# Substitutions in a minibinder against a lamin tail domain protein

The target is a lamin tail domain-containing protein from Actinophytocola sp., and the starting design is a 79-residue minibinder. Every structure here, and every gain, loss or tie, is a computational estimate rather than a measurement.

Target: MRRVLALLGMAALAFLTVQPTASIAQSEPEAGPAIFGQPVINQVATRGPAGTLDQFIEIMNPSRTDAVDISGWLVQVYSSSNTLLQVMIIPEGTVLQPVGAGLPEDTFWTLASPAFTGGPVDQPGALVVDIPDNGGVALFNPGGAKIDGVAFSPGAFAALEGAPLVPQLASLDPLAPSYGRNIVGADANNNVADFKLLTRSPDTYN

Starting design: MTKEELLKQLKEEMAALLDKVDDPEELKKALNKVQMKYLKKFEKLAGNNPAENFESAVDTAEVFYEVYQEYQERKKKKQ

This is the structural model for those sequences.
Amino acid sequence: MRRVLALLGMAALAFLTVQPTASIAQSEPEAGPAIFGQPVINQVATRGPAGTLDQFIEIMNPSRTDAVDISGWLVQVYSSSNTLLQVMIIPEGTVLQPVGAGLPEDTFWTLASPAFTGGPVDQPGALVVDIPDNGGVALFNPGGAKIDGVAFSPGAFAALEGAPLVPQLASLDPLAPSYGRNIVGADANNNVADFKLLTRSPDTYN
Amino acid sequence: MTKEELLKQLKEEMAALLDKVDDPEELKKALNKVQMKYLKKFEKLAGNNPAENFESAVDTAEVFYEVYQEYQERKKKKQ
């Protein structure tokens, strides 16, 4: 029997060696500002030109100075009733370069459904559930700390930061919309302040 | 029921899907459904302990990918 453990075991070791130790605020109350330079959920599209399953999630390293190893980090999908729908794992060897250190795609990591029409992504077909239009997405490090989250209703409160966004409208699907951060590297821990509906841009700035 | 017994049941239930589902995308959906079912069972056992719930998320994801890797190996042998 082949062991999935080998994949996660290597990821666990990498976690211990690259994570900064001055991260107390990243797992604690909303009152503290987001620590610039920690990975964020940069975009989530719960719909697209091909309909409700044309979905992707993008993670970004907003640091201008430090690479970050996100191997073994978890990306979790929640319903509007706060039901966990899926857990995705970032593969071993996934290191995001700082903004401006190289090609834009080196700074991002994308996970998508099999139905995604937005072009090449890093983990195609990783997303096997429908992210509900009124659900949410959360990012966790290997120590179990929630690093970031975005919710499209108050009911997805495991993913919520501050005030929630609203669901993407099906009428906009032909425009290939995505909720993306409106200021690169800024994270106020408030979804309505931090995200804006934009044209999706996998693996590059927007 | 113990955590070890729950893990054994999870492994058996996911492995059984290999004989029932041929399509890779439908298999991944079925594995995910079983994983979510067992995460609820682990939560009840752990009494809402966040560290234990996270470990169960990792443990159950490992079983998922182990079973999917076995599916891929079987598919290669059938080629």

The binder meets the target with two helices. On helix 2, E25 rests against target P114, and K28 hydrogen-bonds to the backbone of target G125 while touching V128. Binder N32 hydrogen-bonds to the backbone of target L85 and contacts Q86 and V128, and binder M36 lies across target L84, L85 and Q86. On helix 3, F54 meets target L74, P142 and G144, and A61 meets target I89.

Each trial alters the reference, the best design so far, and is compared with it.

## Trial 1: E25V

Q: Binder E25, on helix 2, leans on target P114. What is E25V predicted to do to binding?

A: It weakens predicted binding, and the model cannot place the variant reliably. Valine is short and a poor helix former, either of which may matter.

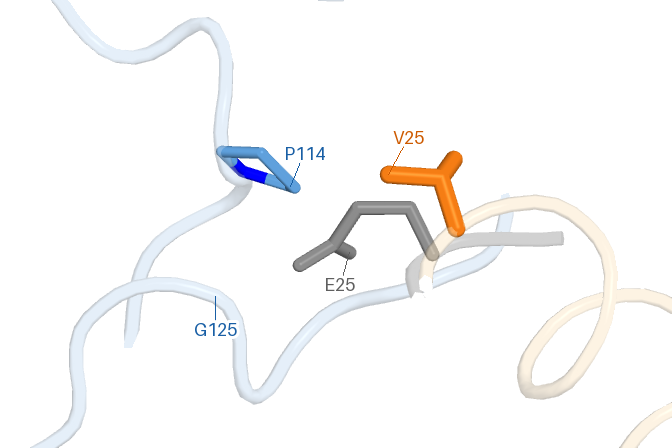
E25V overlaid on the reference pose near target P114 and G125, with the old side chain gray, the new one orange and target residues blue. Only one of the repeated predictions is pictured each time, with dashes for its possible hydrogen bonds; the description keeps to bonds found in a majority of the models.

## Trial 2: Y65H

Q: Binder Y65, on helix 3, grazes target I89. Is Y65H predicted to retain less affinity than the reference?

A: Yes, less is predicted, and its placement is uncertain. A smaller, more polar ring may suit the hydrophobic isoleucine less well.

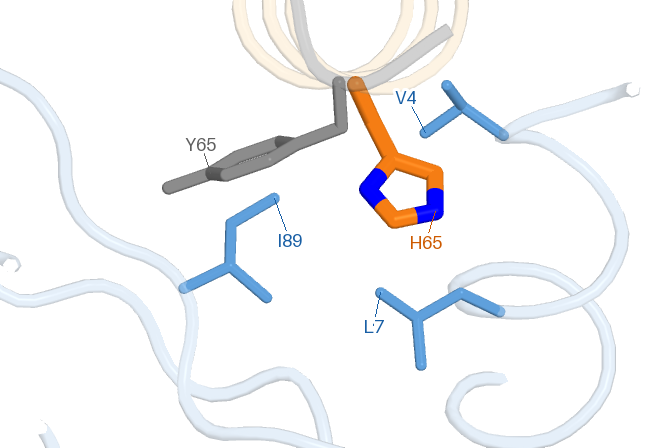
Y65H overlaid on the reference pose, with target V4, L7 and I89.

## Trial 3: N53L

Q: Binder N53, on helix 3, has no lasting target contact. Is the prediction for N53L better, worse or a tie?

A: Worse, with no dependable binding mode. The contacts do not explain why.

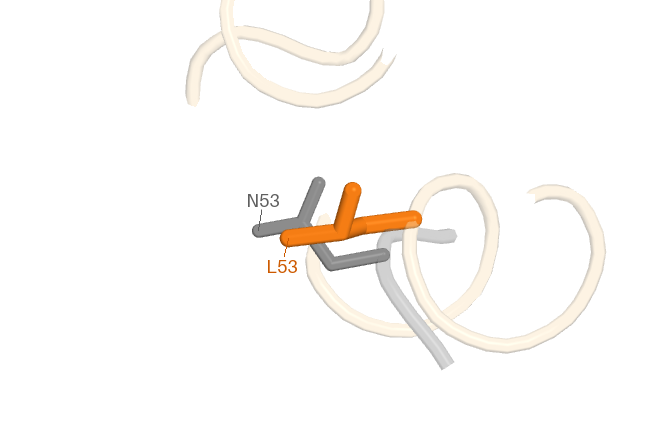
N53L overlaid on the reference pose, with no target residue close enough to draw.

## Trial 4: M36H+L39M+Q69I

Q: On binder helix 2, M36 covers target L84, L85 and Q86, and L39 skims L84 and V87. Binder Q69, on helix 3, has no regular partner. How should these substitutions affect binding?

A: Predicted binding weakens, and the arrangement is unresolved. Polar histidine may sit poorly beside the leucines, but its effect is not isolated.

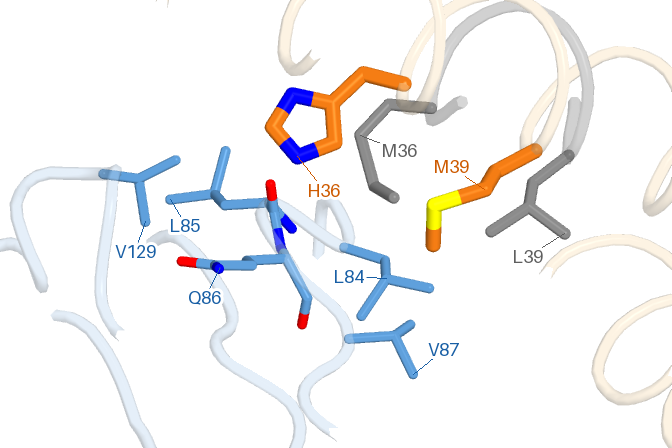
M36H and L39M overlaid on the reference pose, with target L84, L85, Q86 and V87.

## Trial 5: Q69W

Q: Binder Q69 makes no consistent target contact. Is Q69W expected to hold less affinity than the reference?

A: Yes, less is expected. The model finds no trustworthy fit, so nothing shows the large ring gaining a useful partner.

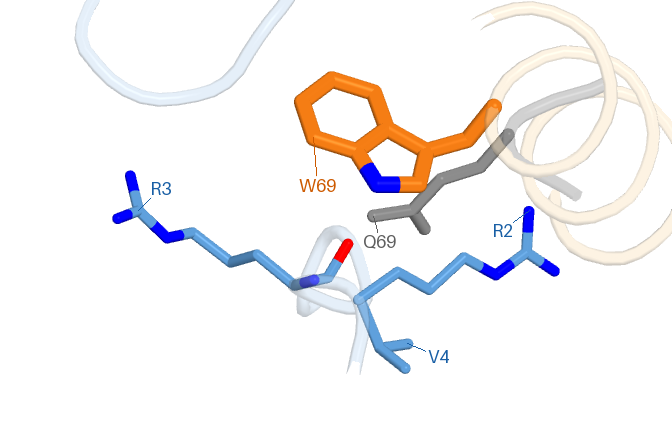
Q69W with target R2, R3 and V4.

## Trial 6: E66H

Q: Binder E66, on helix 3, also lacks a steady partner. Which tag fits the prediction for E66H: better, worse or tie?

A: Worse, with an uncertain pose. A negative charge is removed, but no lost contact accounts for the result.

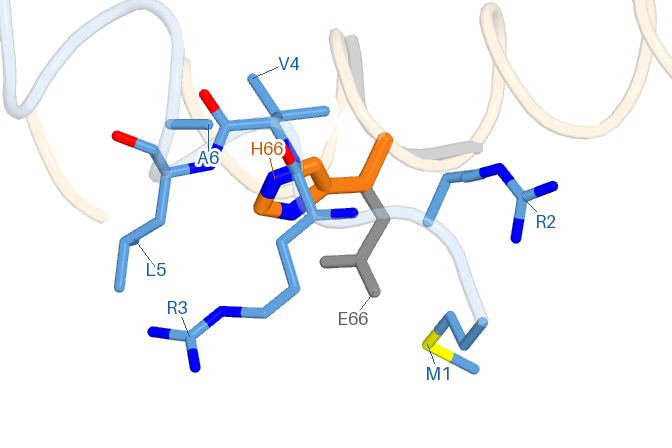
E66H overlaid on the reference pose, with target M1 through A6.

## Trial 7: Q69N

Q: Q69N shortens binder Q69, which has no firm target contact, while keeping its amide. What does it do to modelled binding?

A: Modelled binding weakens, with no reliable placement. Small polar and large aromatic replacements both lose here, for reasons the contacts leave open.

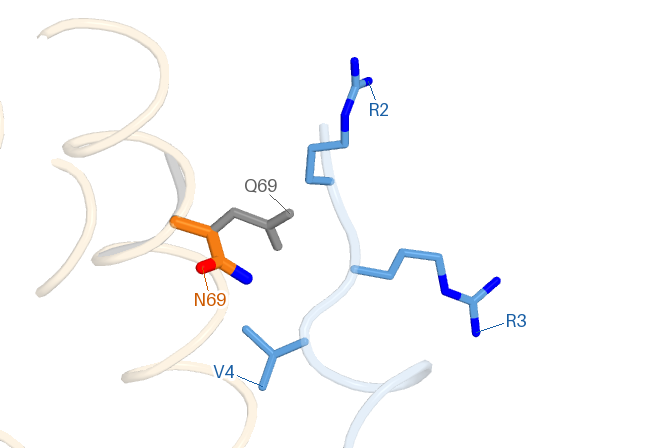
Q69N overlaid on the reference pose, with target R2, R3 and V4.

## Trial 8: M36F+E66G+V67L

Q: Binder M36 lies on target L84 through Q86, while E66 and V67, on helix 3, make no persistent contact. Does this variant retain less predicted affinity?

A: Yes, it is predicted to retain less, and its docking is doubtful. A rigid ring may fit less easily than methionine, or glycine may loosen helix 3.

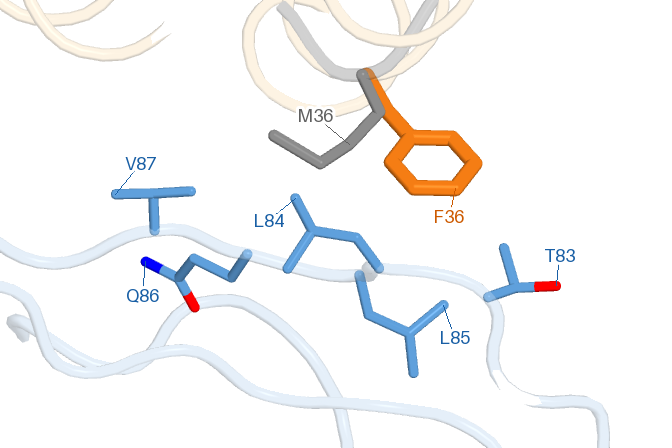
M36F overlaid on the reference pose, with target T83 through V87.

## Trial 9: N32G+E66Q+Q69M

Q: Binder N32 bonds to the backbone of target L85 and touches Q86 and V128. Binder E66 and Q69 have no stable partners. Does this variant compute as better, worse or tied?

A: Worse, without a convincing pose. Glycine cannot make the side-chain hydrogen bond, a plausible cause, though the other substitutions may contribute.

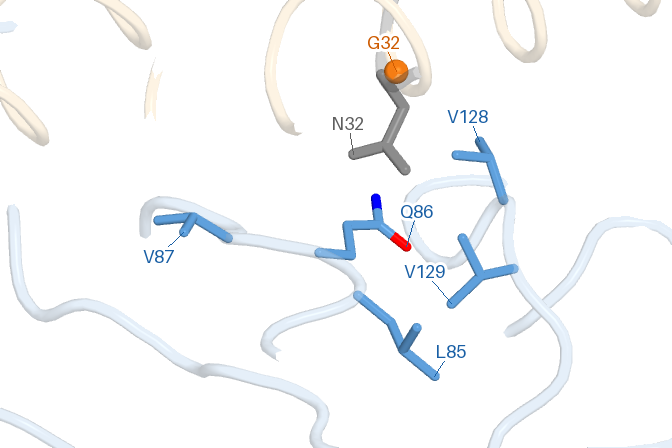
N32G overlaid on the reference pose, with target L85, Q86 and V128.

## Trial 10: K28L+A57I+V58H

Q: Binder K28 bonds to the backbone of target G125 and touches V128. Binder A57 and V58, on helix 3, only brush target L74. What is the predicted effect on binding?

A: Predicted binding strengthens, and this variant becomes the reference. Binder L28 gives up the hydrogen bond but keeps target V128, and I57 reaches target V87. Binder H58 hydrogen-bonds to the backbone of target G72 and rests against L74 and P142.

The pose shifts: binder F54 gains target G143, Y65 gains target P91, and M36 loses target L84. The larger side chains on helix 3 probably fill space against the target's strands, though no single substitution can be credited.

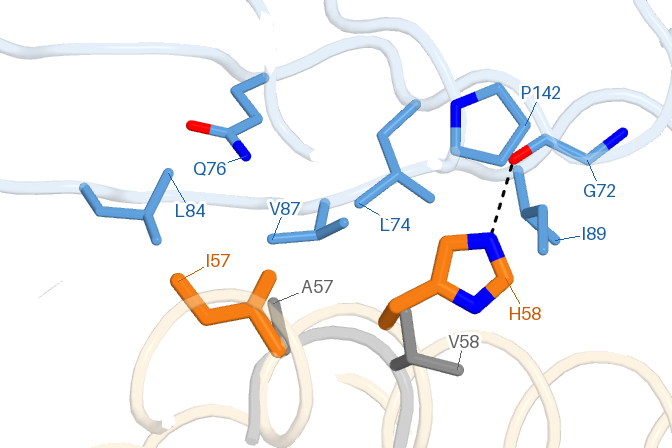
V58H and A57I with target G72, L74, V87 and P142.

## Trial 11: I57L

Q: Binder I57 sits against target V87. Is I57L predicted to retain less affinity than the reference?

A: Yes, less is predicted. Leucine only skims target L74, Q76, L84 and V87, and binder M36 loses target L85 and Q86. These side chains are isomers, so shape probably matters: isoleucine branches nearer the backbone and seems to meet V87 more snugly.

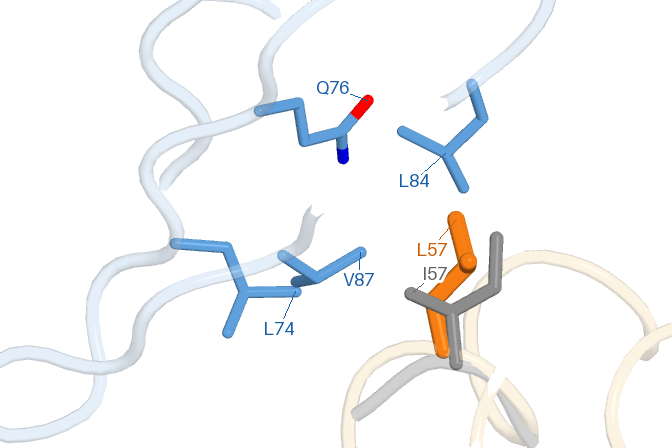
I57L with target L74, Q76, L84 and V87.

## Trial 12: L28F+N32H+Y65F

Q: Binder L28 touches target V128, N32 bonds to the backbone of target L85 and contacts Q86 and V128, and Y65 covers target I89 and P91. Is the prediction better, worse or a tie?

A: Much worse, and the variant cannot be positioned reliably. New rings on helix 2 may crowd V128 or disrupt the hydrogen bond, but the loss of the tyrosine hydroxyl cannot be ruled out.

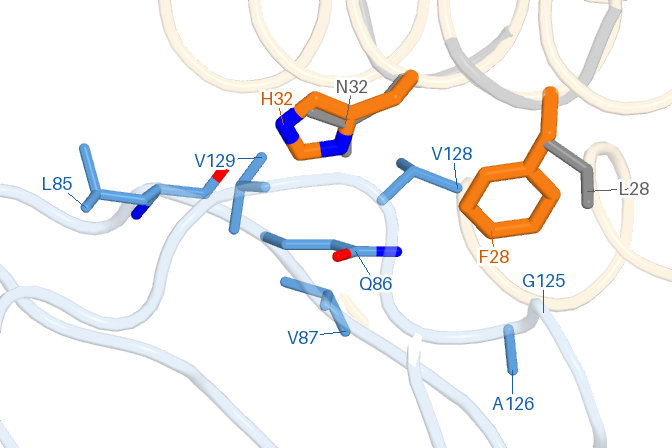
N32H and L28F overlaid on the reference pose, with target L85, Q86, G125 and V128.

## Trial 13: E25I

Q: Binder E25 still leans on target P114. What is E25I expected to do to binding?

A: It strengthens predicted binding and joins the reference. Isoleucine keeps the P114 contact and plausibly suits proline's nonpolar ring better than a charged side chain does. Hydrophobicity alone is not the explanation, since valine lost here. Isoleucine's extra reach may matter, as may the changed reference.

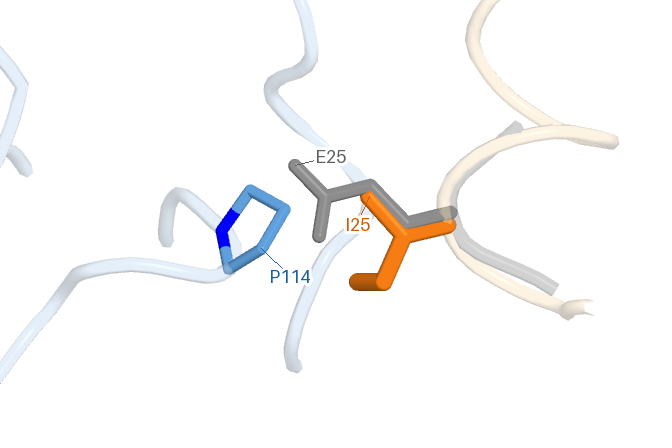
E25I with target P114.

## Trial 14: Q35R+A51K+N53S

Q: Binder Q35, on helix 2, grazes target V87, while A51 and N53, on helix 3, have no lasting contacts. Does this variant hold less computed affinity?

A: Yes, far less is computed, with no credible pose. Arginine may be awkward beside nonpolar V87, but these sparse contacts hardly explain so large a loss.

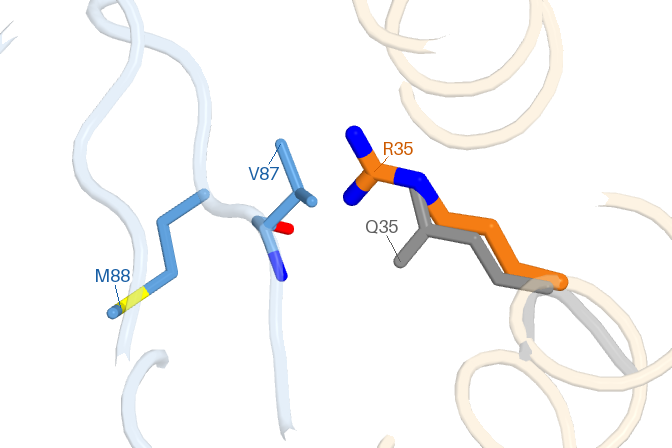
Q35R overlaid on the reference pose, with target V87 and M88.

## Trial 15: E62K

Q: Binder E62, on helix 3, lightly touches target I89. Which tag does the prediction give E62K: better, worse or tie?

A: Better by a large margin, and E62K is carried forward. Lysine also just grazes I89, while binder N32 loses target V128 and M36 loses target Q86, so contacts do not explain the gain. The target has more acidic than basic residues, and the charge reversal may help at a distance.

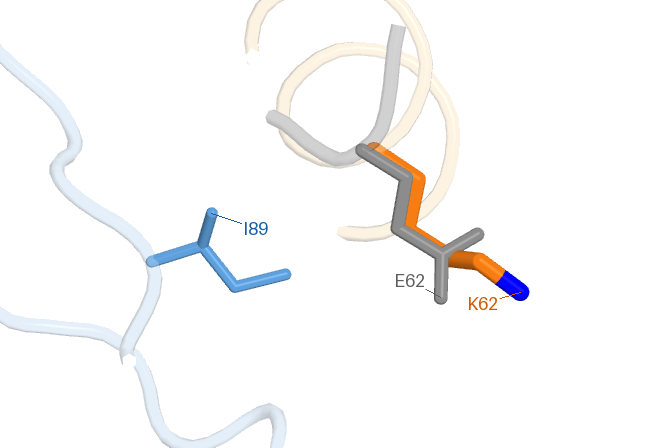
E62K with target I89.

## Trial 16: I25T+N32T+M36F

Q: Binder I25 meets target P114, N32 bonds to the backbone of target L85 and touches Q86, and M36 now rests on target L84. How does modelled binding respond?

A: It weakens greatly in the model. Binder T25 keeps target P114, T32 contacts target V128 instead of L85 and Q86, and F36 moves to target L85. The missing backbone hydrogen bond is a likely contributor, although it is not tested alone.

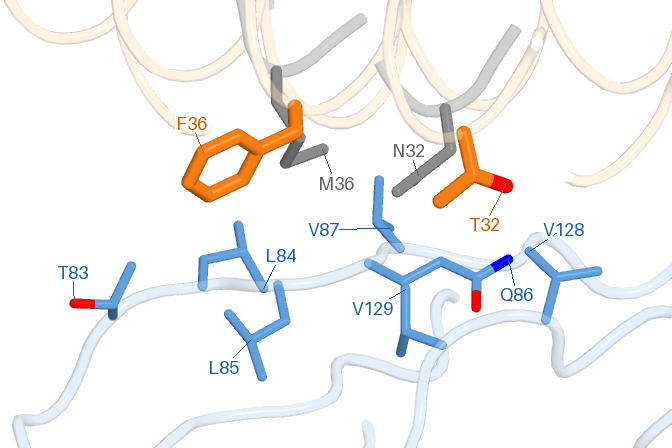
M36F and N32T with target L84, L85, Q86 and V128.

## Trial 17: Q35K+F54Q+H58R

Q: Binder Q35 brushes target V87, and F54 nestles among target L74, F140, P142, G143 and G144. Binder H58 bonds to the backbone of target G72 and touches L74 and P142. Is less affinity predicted for this variant?

A: Yes, far less is predicted, and the binding mode is unclear. Replacing both rings with flexible polar chains probably undoes the fit around L74 and P142, though Q35K may share responsibility.

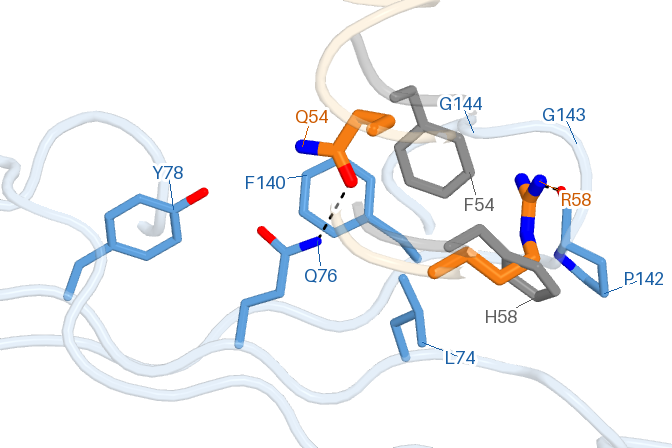
F54Q and H58R with target L74, F140, P142, G143 and G144.

## Trial 18: F54M

Q: Binder F54 spans target L74, F140 and the P142 to G144 loop. Does F54M compute as better, worse or tied?

A: Much worse, with no secure placement. Methionine is also hydrophobic, so this site appears to need the broad, flat surface of a ring.

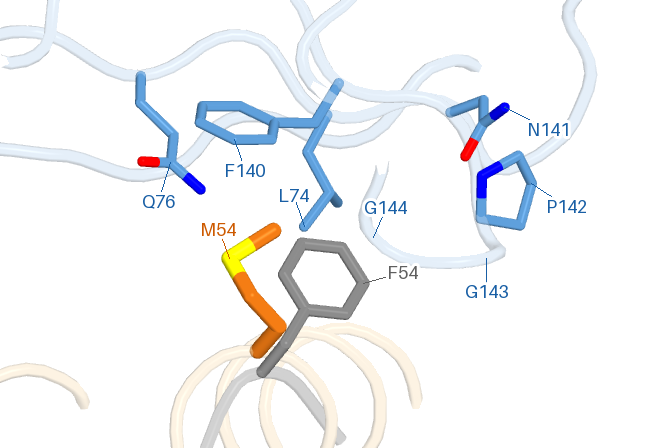
F54M overlaid on the reference pose, with target L74, F140, P142, G143 and G144.

## What this target wants from a binder

The best design carries E25I+K28L+A57I+V58H+E62K. It is predicted to bind far better than the start, and its interface is modelled with confidence.

Final design: MTKEELLKQLKEEMAALLDKVDDPIELLKALNKVQMKYLKKFEKLAGNNPAENFESIHDTAKVFYEVYQEYQERKKKKQ

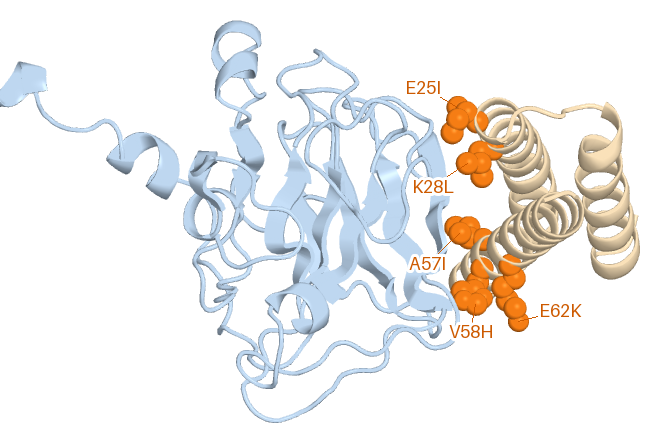
The final complex, with the target pale blue, the binder pale orange and side chains that differ from the start as orange spheres.

On binder helix 3, the predictions favor aromatic F54 against target L74, F140 and the P142 to G144 loop, and isoleucine at 57 against target V87. They favor Y65 over target I89 and P91, and lysine over glutamate at 62. Binder H58 supplies a ring and a hydrogen bond to the target G72 backbone, though its benefit is never isolated.

On helix 2, they favor isoleucine at 25 against target P114. The best design also places L28 and K29 against target V128, keeps N32's amide bonded to the target L85 backbone, and rests flexible M36 on target L84. Evidence for positions 28, 32 and 36 comes only from combined substitutions.

The predictions argue against losing the ring at 54, using leucine at 57, or shrinking the side chain at 25 or 65. Every variant that replaces N32 or M36 also loses. Even positions without steady contacts, such as 53, 66 and 69, cannot be assumed free to change.